The target is FabG, a 3-oxoacyl-[acyl-carrier-protein] reductase from a Verrucomicrobiales bacterium, and the sequence used may cover only one domain. The site is a strand of the target together with the helices and loops around it.

Target: MIGNAGQANYAASKAGLIGFTKSVAREFASRGITVNALAPGFVETDMTAVLGEDLKAQLLKTIPLNSFGQADDIAQAALFLAGPGARYITGQVLAVDGGMVMS

Starting design, an 89-residue minibinder: SRRRRVRIPLDAPVKVPSRSNVPGKPPVELSVEGDELVVDLDEDPPEGYVNIWVPKPPRKGKPPRIIFARIPANDLDAIEEILAKVLAQ

Predicted structure:
Amino acid sequence: MIGNAGQANYAASKAGLIGFTKSVAREFASRGITVNALAPGFVETDMTAVLGEDLKAQLLKTIPLNSFGQADDIAQAALFLAGPGARYITGQVLAVDGGMVMS
Amino acid sequence: SRRRRVRIPLDAPVKVPSRSNVPGKPPVELSVEGDELVVDLDEDPPEGYVNIWVPKPPRKGKPPRIIFARIPANDLDAIEEILAKVLAQ
């Protein structure tokens, strides 16, 4: 199990991102501007590839979907937020984290 | 078209987006020169929207995040204002 401090830091940093995103989105909304954020969880990268099996297993226990995300999972969410389908979405933070932090 | 250049100091590495959703030359060109983000703006943009993606890599106590702004291409001041706020965070 990873330490509670790591999960608490992630949750606190996400809360700060939510406040910032909503503030900027509200400030610019009258100009036809949307502002959103993407909060990736643990994603398979070169950096995660060097983690030992025990640490990976501990991290997976914190992820309800029981797998690391892939770079493509983040890319697809980013494409959606950048596209016309998201034109009425603003002030939102989308976690793409396999359910690791639900709020 | 006229171009305006704004320089914003960086305190962490930033990957710049390579595209906008406006055909032809993008209204906003982003590059990194040393420890500054250089924002090169088209003061006569075509109609449409510009998407700004600002990835923030992980730092001590801060997870990775990507901030997206979808901005009317003819609002060049908003592009600069939003980039300045996002990069200062």

Every structure here is computed, and every verdict on binding is drawn from those models rather than measured.

At the start, the binder's sixth strand pairs with the target's strand, with backbone hydrogen bonds from binder I66, F68 and R70 to target L38, N36 and T34. The binder's helix lies against target F20 and F28. Each mutant is made from the working design and compared with it. The starting design fills that role first, and all substitutions are in the binder.

Could you kindly advise me whether L41I with A69L is predicted to weaken or strengthen this binder's grip on the target?

Prediction: Strengthens it greatly. On the pairing strand, A69 only grazes target T34 and V35, whereas leucine rests against V35. Position 41, in the fourth strand, makes no lasting target contact as either residue. A longer hydrophobic side chain filling space beside V35 is the likelier explanation, though the two changes are not tested apart. This mutant becomes the working design.

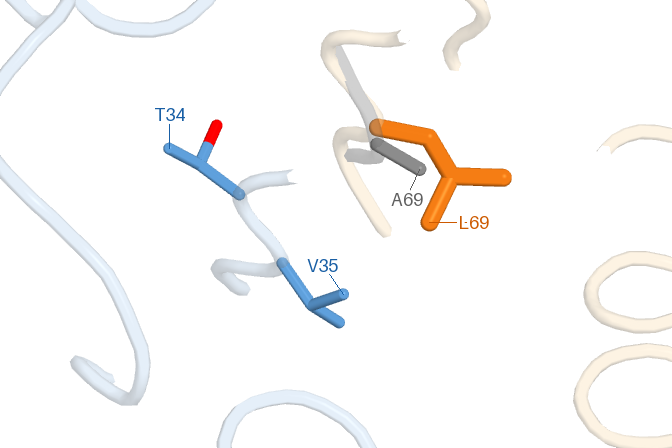
A69L beside target T34 and V35, with the old side chain gray, the new one orange and target residues blue. Here and below, any dashes link polar atoms that lie close in one sampled model; the text counts only contacts that most of the models share.

Would the I67T and L69Q mutant hurt the binder's modelled grip?

Prediction: Yes, it would weaken binding severely, and the model cannot place the binder with confidence. In the working design, I67 brushes target L17 and V35 to A37, while L69 sits on V35. Both replacements are polar, and putting an amide against valine may be costly. Neither is kept.

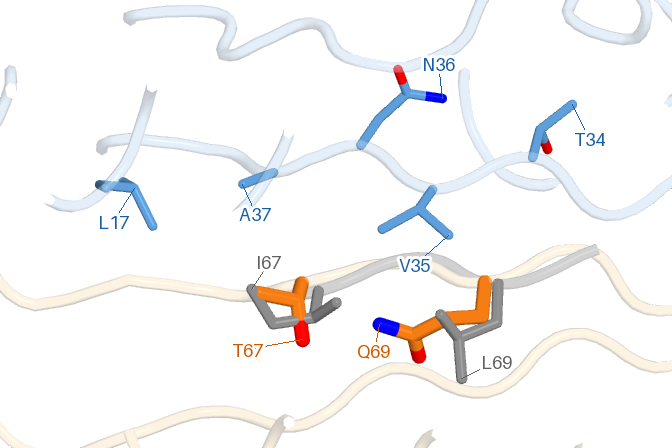
I67T and L69Q near target L17 and T34 to A37.

Is N51M with R70L something I'd regret ordering, going by the models?

Prediction: Probably; binding gets much worse, and no reliable pose emerges. N51, in the fifth strand, touches target A82 and hydrogen bonds to its backbone. R70 pairs with target T34 and lays its side chain along R87. Both polar side chains become hydrophobic here, so the loss cannot be assigned to either alone.

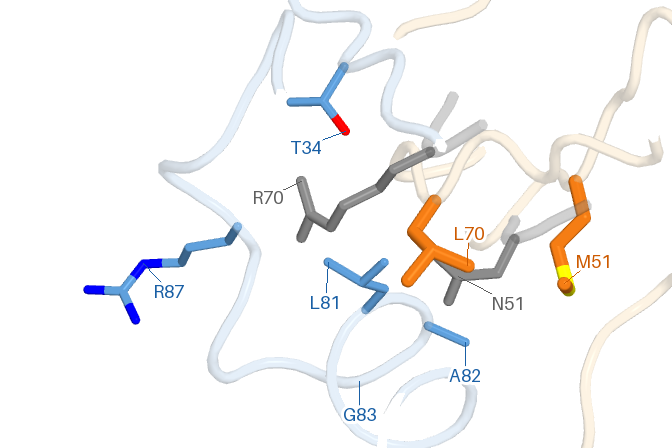
R70L and N51M, laid onto the earlier design's pose, with target T34, A82 and R87.

Would F68Y with P72D be a predicted step backward for this binder?

Prediction: Yes, a long one, again without a trustworthy pose. F68 lies in a mostly hydrophobic pocket formed by target N36, L38, A78, L81 and A82. P72, at the strand's end, rests on target G32 and I33. A hydroxyl in the pocket or a charge beside isoleucine could each be hard to accommodate.

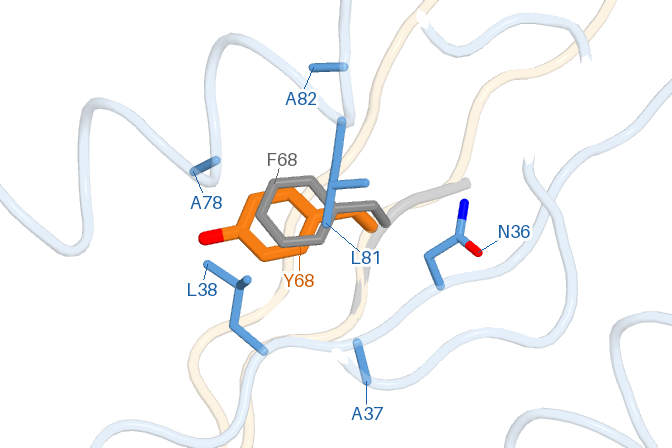
F68Y among target N36, L38, A78, L81 and A82.

Could you advise me whether R70M alone is expected to weaken or strengthen the grip?

Prediction: Weakens it greatly, and the binder docks differently. Where arginine pairs with target T34 and touches R87, methionine pairs with L38 and contacts L17, A37, A39 and V93. One possible reading is that a hydrophobic side chain here favors another patch, while arginine helps preserve the original strand alignment. R70 stays.

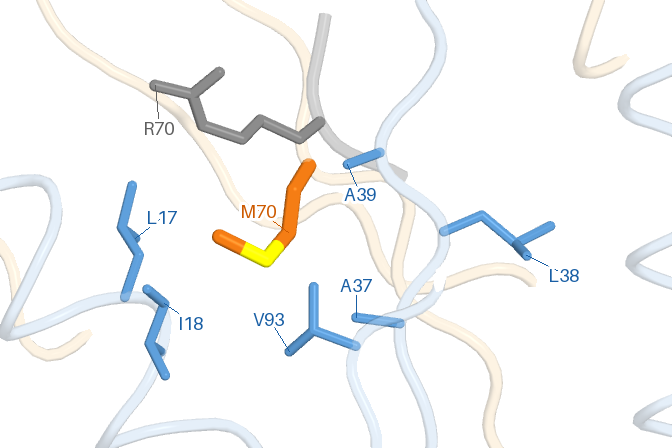
R70M, with the old binder laid onto the new pose, near target L17, A37, L38, A39 and V93.

Would the R65A mutant hurt the binder's predicted grip?

Prediction: No, it would improve it. At the start of the pairing strand, alanine touches target L17 just as arginine does. Elsewhere, binder I82 trades target I33 for V24, and binder E81 comes close to the like-charged E27. The contacts do not clearly explain the gain, though shedding a long, charged side chain beside leucine may help. R65A joins the working design.

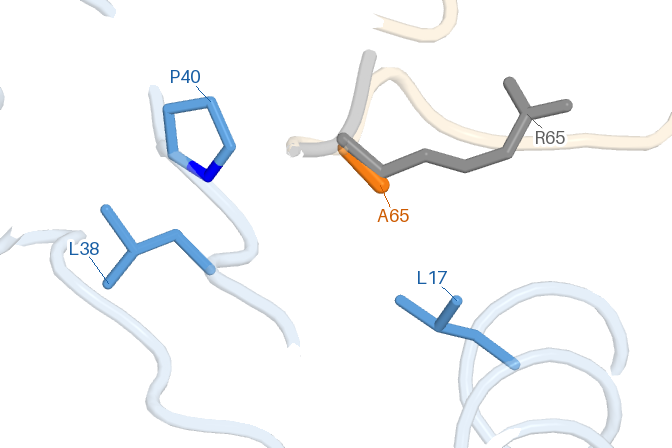
R65A near target L17, L38 and P40.

Is A65W with F68V something the models say I'd regret ordering?

Prediction: Probably; binding gets worse. Tryptophan adds target K14 to the L17 contact. Valine keeps the backbone bond to target N36 and most of the pocket contacts, but no longer packs against N36, and binder R70 loses target R87. Valine may underfill the pocket, or tryptophan may be too bulky. Both are dropped.

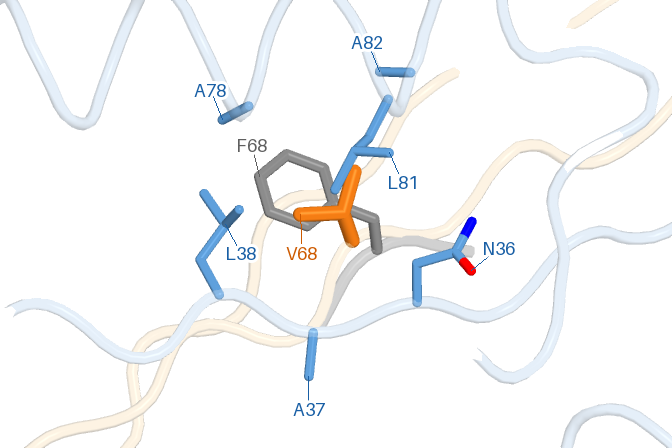
F68V among target N36, L38, A78, L81 and A82.

Would I67E be a step backward in the models?

Prediction: No, more like standing still. Isoleucine only skims target L17 and V35 to A37, and glutamate likewise skims L17, F20, T21, N36 and A37. Such loose contact probably explains why a charge is tolerated. It also suggests that L69Q is the more damaging partner in the earlier I67T and L69Q mutant. The working design keeps I67.

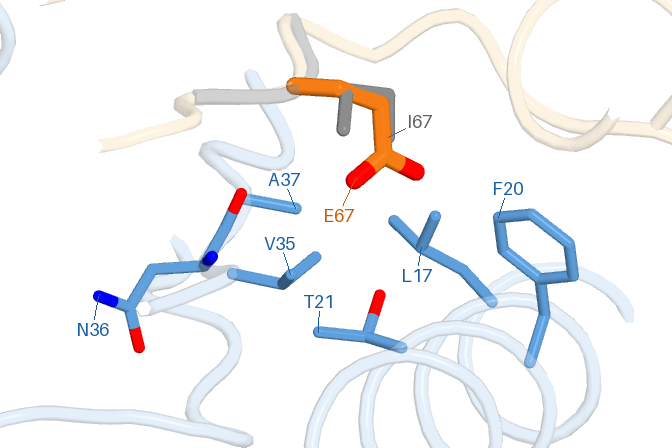
I67E near target L17, F20, T21 and V35 to A37.

Could you tell me whether F68K with R70W is predicted to weaken or strengthen the grip?

Prediction: Weakens it greatly. Lysine retains the backbone bond to target N36 but loses all of phenylalanine's pocket packing. Tryptophan keeps arginine's contacts with target T34 and R87. The vacated pocket is the visible loss, and a charged amine suits it poorly, but R70W may also contribute.

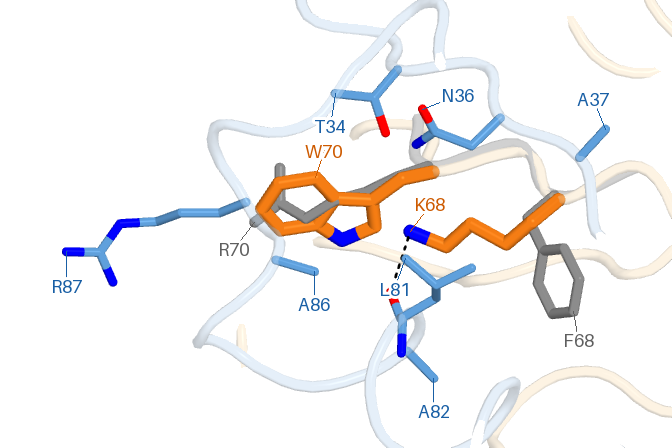
F68K and R70W with target T34, N36, L81, A82 and R87.

Would the P64F and A78V mutant hurt the computed grip?

Prediction: Yes, it would weaken binding. In the loop before the pairing strand, phenylalanine turns a glancing contact with target P40 into packing. In the binder's helix, valine presses on target F28, R31 and I33, where alanine only grazes the last two. However, the salt bridge from binder E81 to R31 disappears, so the added bulk may displace something more useful than it supplies.

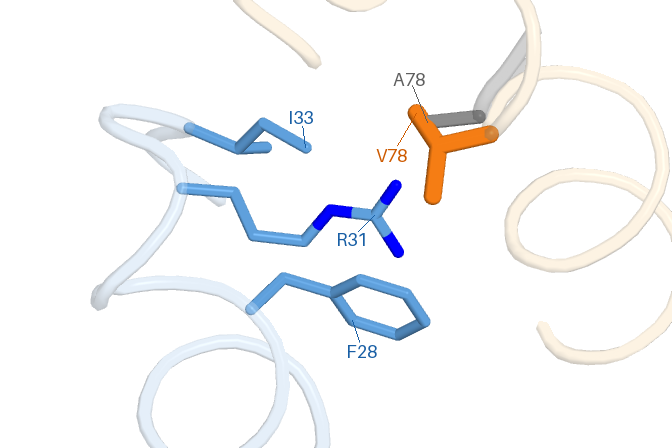
Binder A78V beside target F28, R31 and I33.

Is P63A something I'd regret ordering, on predicted binding?

Prediction: Not really; binding is about the same. This loop proline rests on target S13, whereas alanine touches Y10 and makes a backbone hydrogen bond to S13. Binder K85 also stops packing against target E27. The loop seems able to exchange one modest contact for another, and P63 is retained.

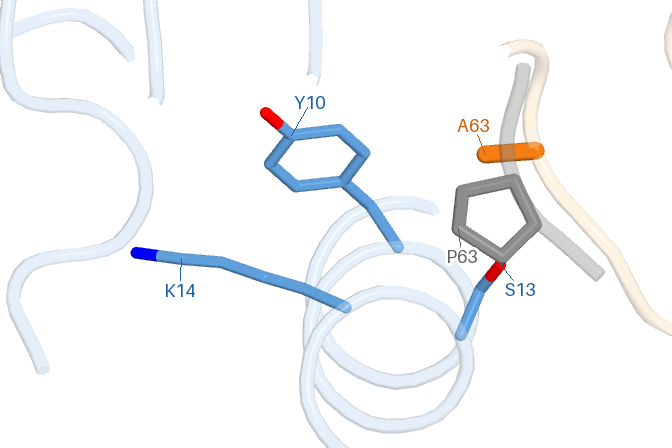
P63A near target Y10, S13 and K14.

Would I71L be a step backward for the modelled complex?

Prediction: No, it holds roughly level. Either side chain reaches from the pairing strand to target I33, so a similarly sized hydrophobic residue appears to serve. Binder I66 loses its packing on target L38, and P72 its packing on I33, with little net effect. The substitution is not adopted.

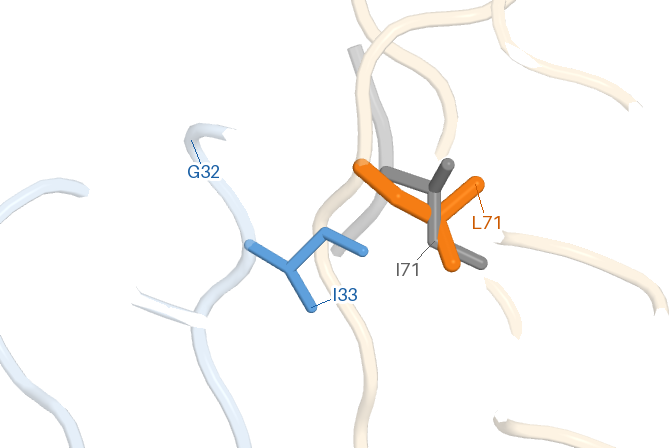
I71L beside target G32 and I33.

Could you advise me whether K62E with A78G is expected to weaken or strengthen the grip?

Prediction: Weakens it greatly. Loop position 62 hardly reaches target S13 as either residue. Glycine at binder position 78 gives up alanine's light touch on target I33, and binder P72 loses I33 too. These changes seem small for such a loss. Glycine may loosen the helix, or the charge reversal may be unfavorable.

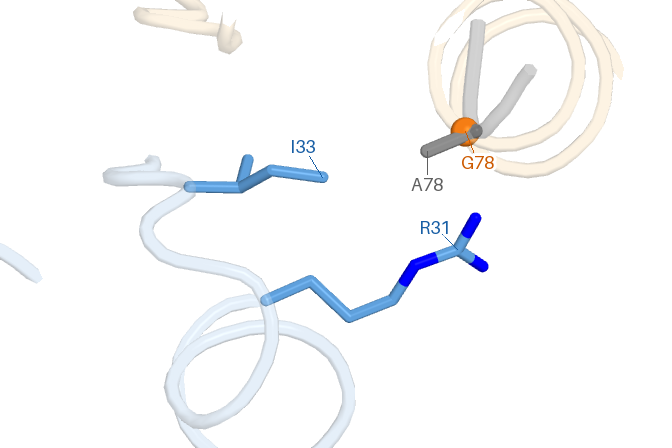
Binder A78G beside target R31 and I33.

Would the A65I and F68Y mutant hurt the predicted grip?

Prediction: Yes, it would weaken binding, and the pose shifts. Isoleucine reaches target K14 and A39 as well as L17. Tyrosine still touches target L38 and A78 but loses its packing with N36, L81 and A82. Binder K56 and R59 find new contacts, while P63, I66 and R70 lose packing. Either enlarged side chain could be nudging the strand out of place.

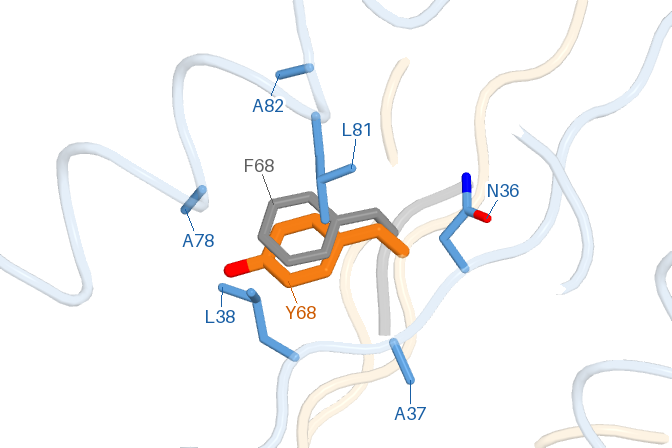
F68Y with target N36, L38, A78, L81 and A82.

Is P72V with D75L an order the models would have me regret?

Prediction: Probably; binding gets much worse, and the binder's placement becomes uncertain. P72 normally covers target G32 and I33, and D75, in the following loop, forms a salt bridge with target R31. Leucine cannot make that bridge, and valine lacks proline's backbone restraint. Either could unsettle the turn from strand to helix.

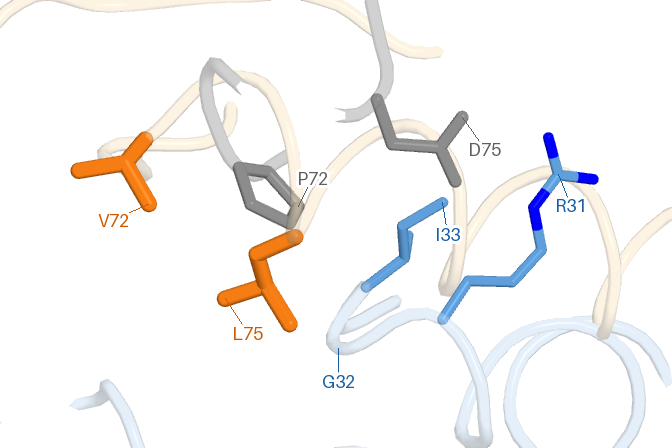
D75L and P72V, laid onto the earlier design's pose, with target R31, G32 and I33.

Would N51V with L76P be a predicted step backward?

Prediction: No, a step forward. Valine still touches target A82 but gives up asparagine's hydrogen bond, which is evidently dispensable here. Position 76 has no lasting target contact before or after, and binder K85 moves its packing from target E27 to V24. Valine suits a strand and proline can suit the first turn of a helix, so the gain may come from the binder's own fold. Both substitutions enter the working design.

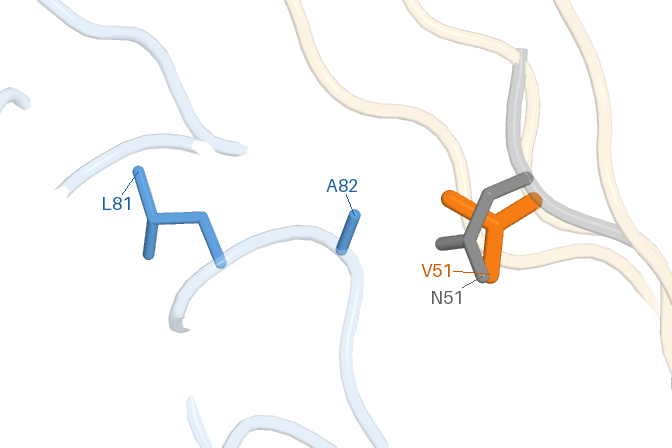
N51V beside target L81 and A82.

Could you kindly say whether I66L with E81R weakens or strengthens the modelled grip?

Prediction: Neither, the grip is essentially unchanged. Leucine preserves isoleucine's backbone bond and packing with target L38. In the binder's helix, arginine still rests on target F28, but it bridges to E27 instead of R31, which is now a nearby like charge. With both charges available on the target, the exchange may roughly balance. Neither substitution is carried forward.

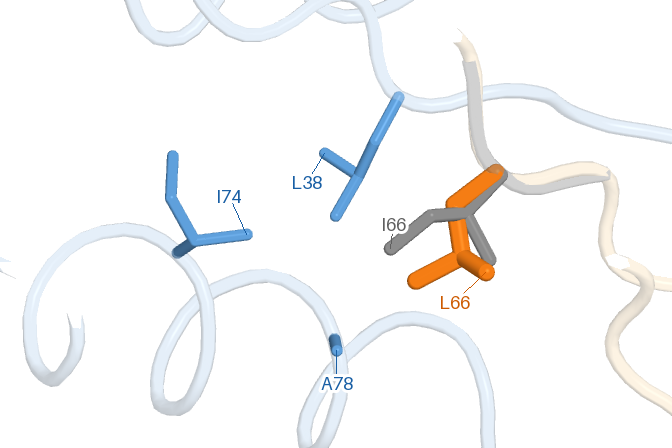
I66L near target L38, I74 and A78.

Would the F68Y and D75E mutant hurt the computed grip?

Prediction: Yes, it would weaken binding severely. Tyrosine keeps most pocket contacts but loses target A82, while glutamate maintains the bridge to target R31 and adds packing there. Binder K85 slips from target V24 back to E27. The contacts change little for so large a drop. Every mutant containing F68Y fares worse, which casts suspicion on the hydroxyl, although it is never tested alone.

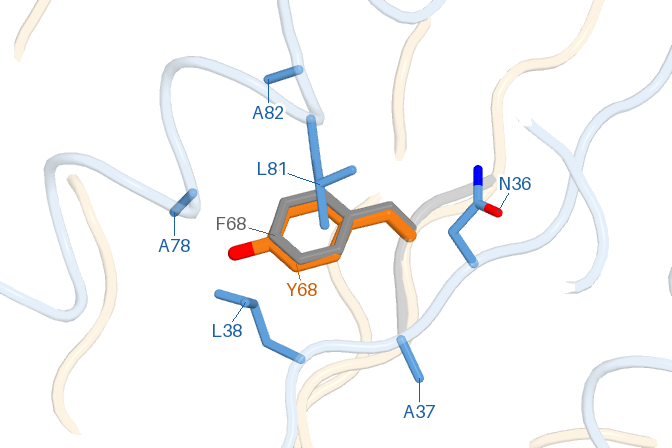
F68Y alongside target N36, L38, A78, L81 and A82.

Is P72W with K85W something I'd regret ordering, as far as the models can tell?

Prediction: Probably; binding gets much worse, and the pose moves. Tryptophan at 72 touches target G32 as proline does. In the helix, K85 lays its hydrocarbon chain across target F20, V24 and F28 and forms a salt bridge with E27, whereas tryptophan retains only V24. A rigid ring seems a poor replacement for that dual role, though losing proline may matter too.

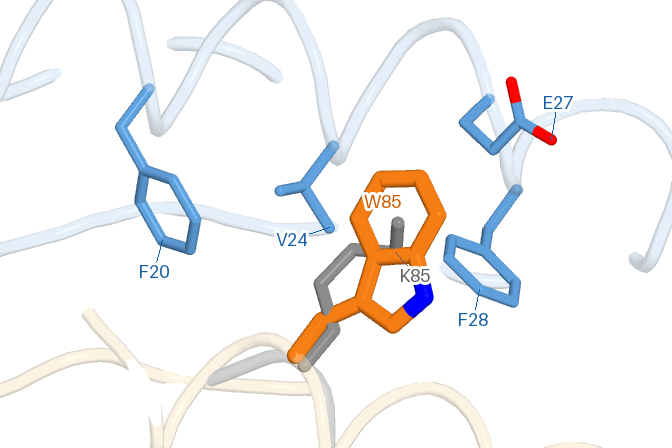
K85W with target F20, V24, E27 and F28.

The best design overall is the one reached with N51V and L76P, which also carries L41I, A69L and R65A. It is predicted to bind far better than the start, and its interface is modelled with confidence.

Final design: SRRRRVRIPLDAPVKVPSRSNVPGKPPVELSVEGDELVVDIDEDPPEGYVVIWVPKPPRKGKPPAIIFLRIPANDPDAIEEILAKVLAQ

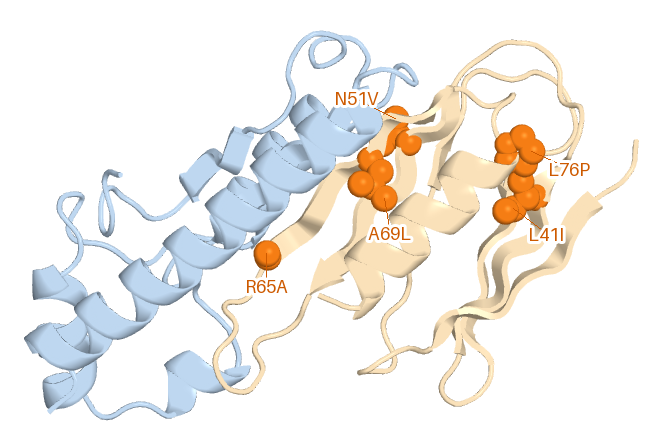
The whole final complex, with the target pale blue, the binder pale orange and side chains that differ from the start as orange spheres.

For this target, the predictions favor a binder strand paired with target T34, N36 and L38. Along it, they favor phenylalanine at binder position 68 for the hydrophobic pocket, leucine at 69 against target V35, arginine at 70 beside R87, and small alanine at 65 against L17. Isoleucine or leucine serves at 66 and 71, and positions 63 and 67 tolerate the changes tried. From the neighboring strand, binder V51 and W53 cover target A82.

Beyond the strand, the models favor keeping binder P72 against target G32, D75 bridged to R31, and alanine at 78. The helix covers target F20, V24 and F28 with binder I82, K85 and V86, and K85 also pairs with E27. The changes to avoid are methionine at 70 and, on the less certain evidence of paired substitutions, polar side chains at 68 or 69, valine at 68, and tryptophan at 85. Extra contacts from bulkier residues do not by themselves bring better predicted binding.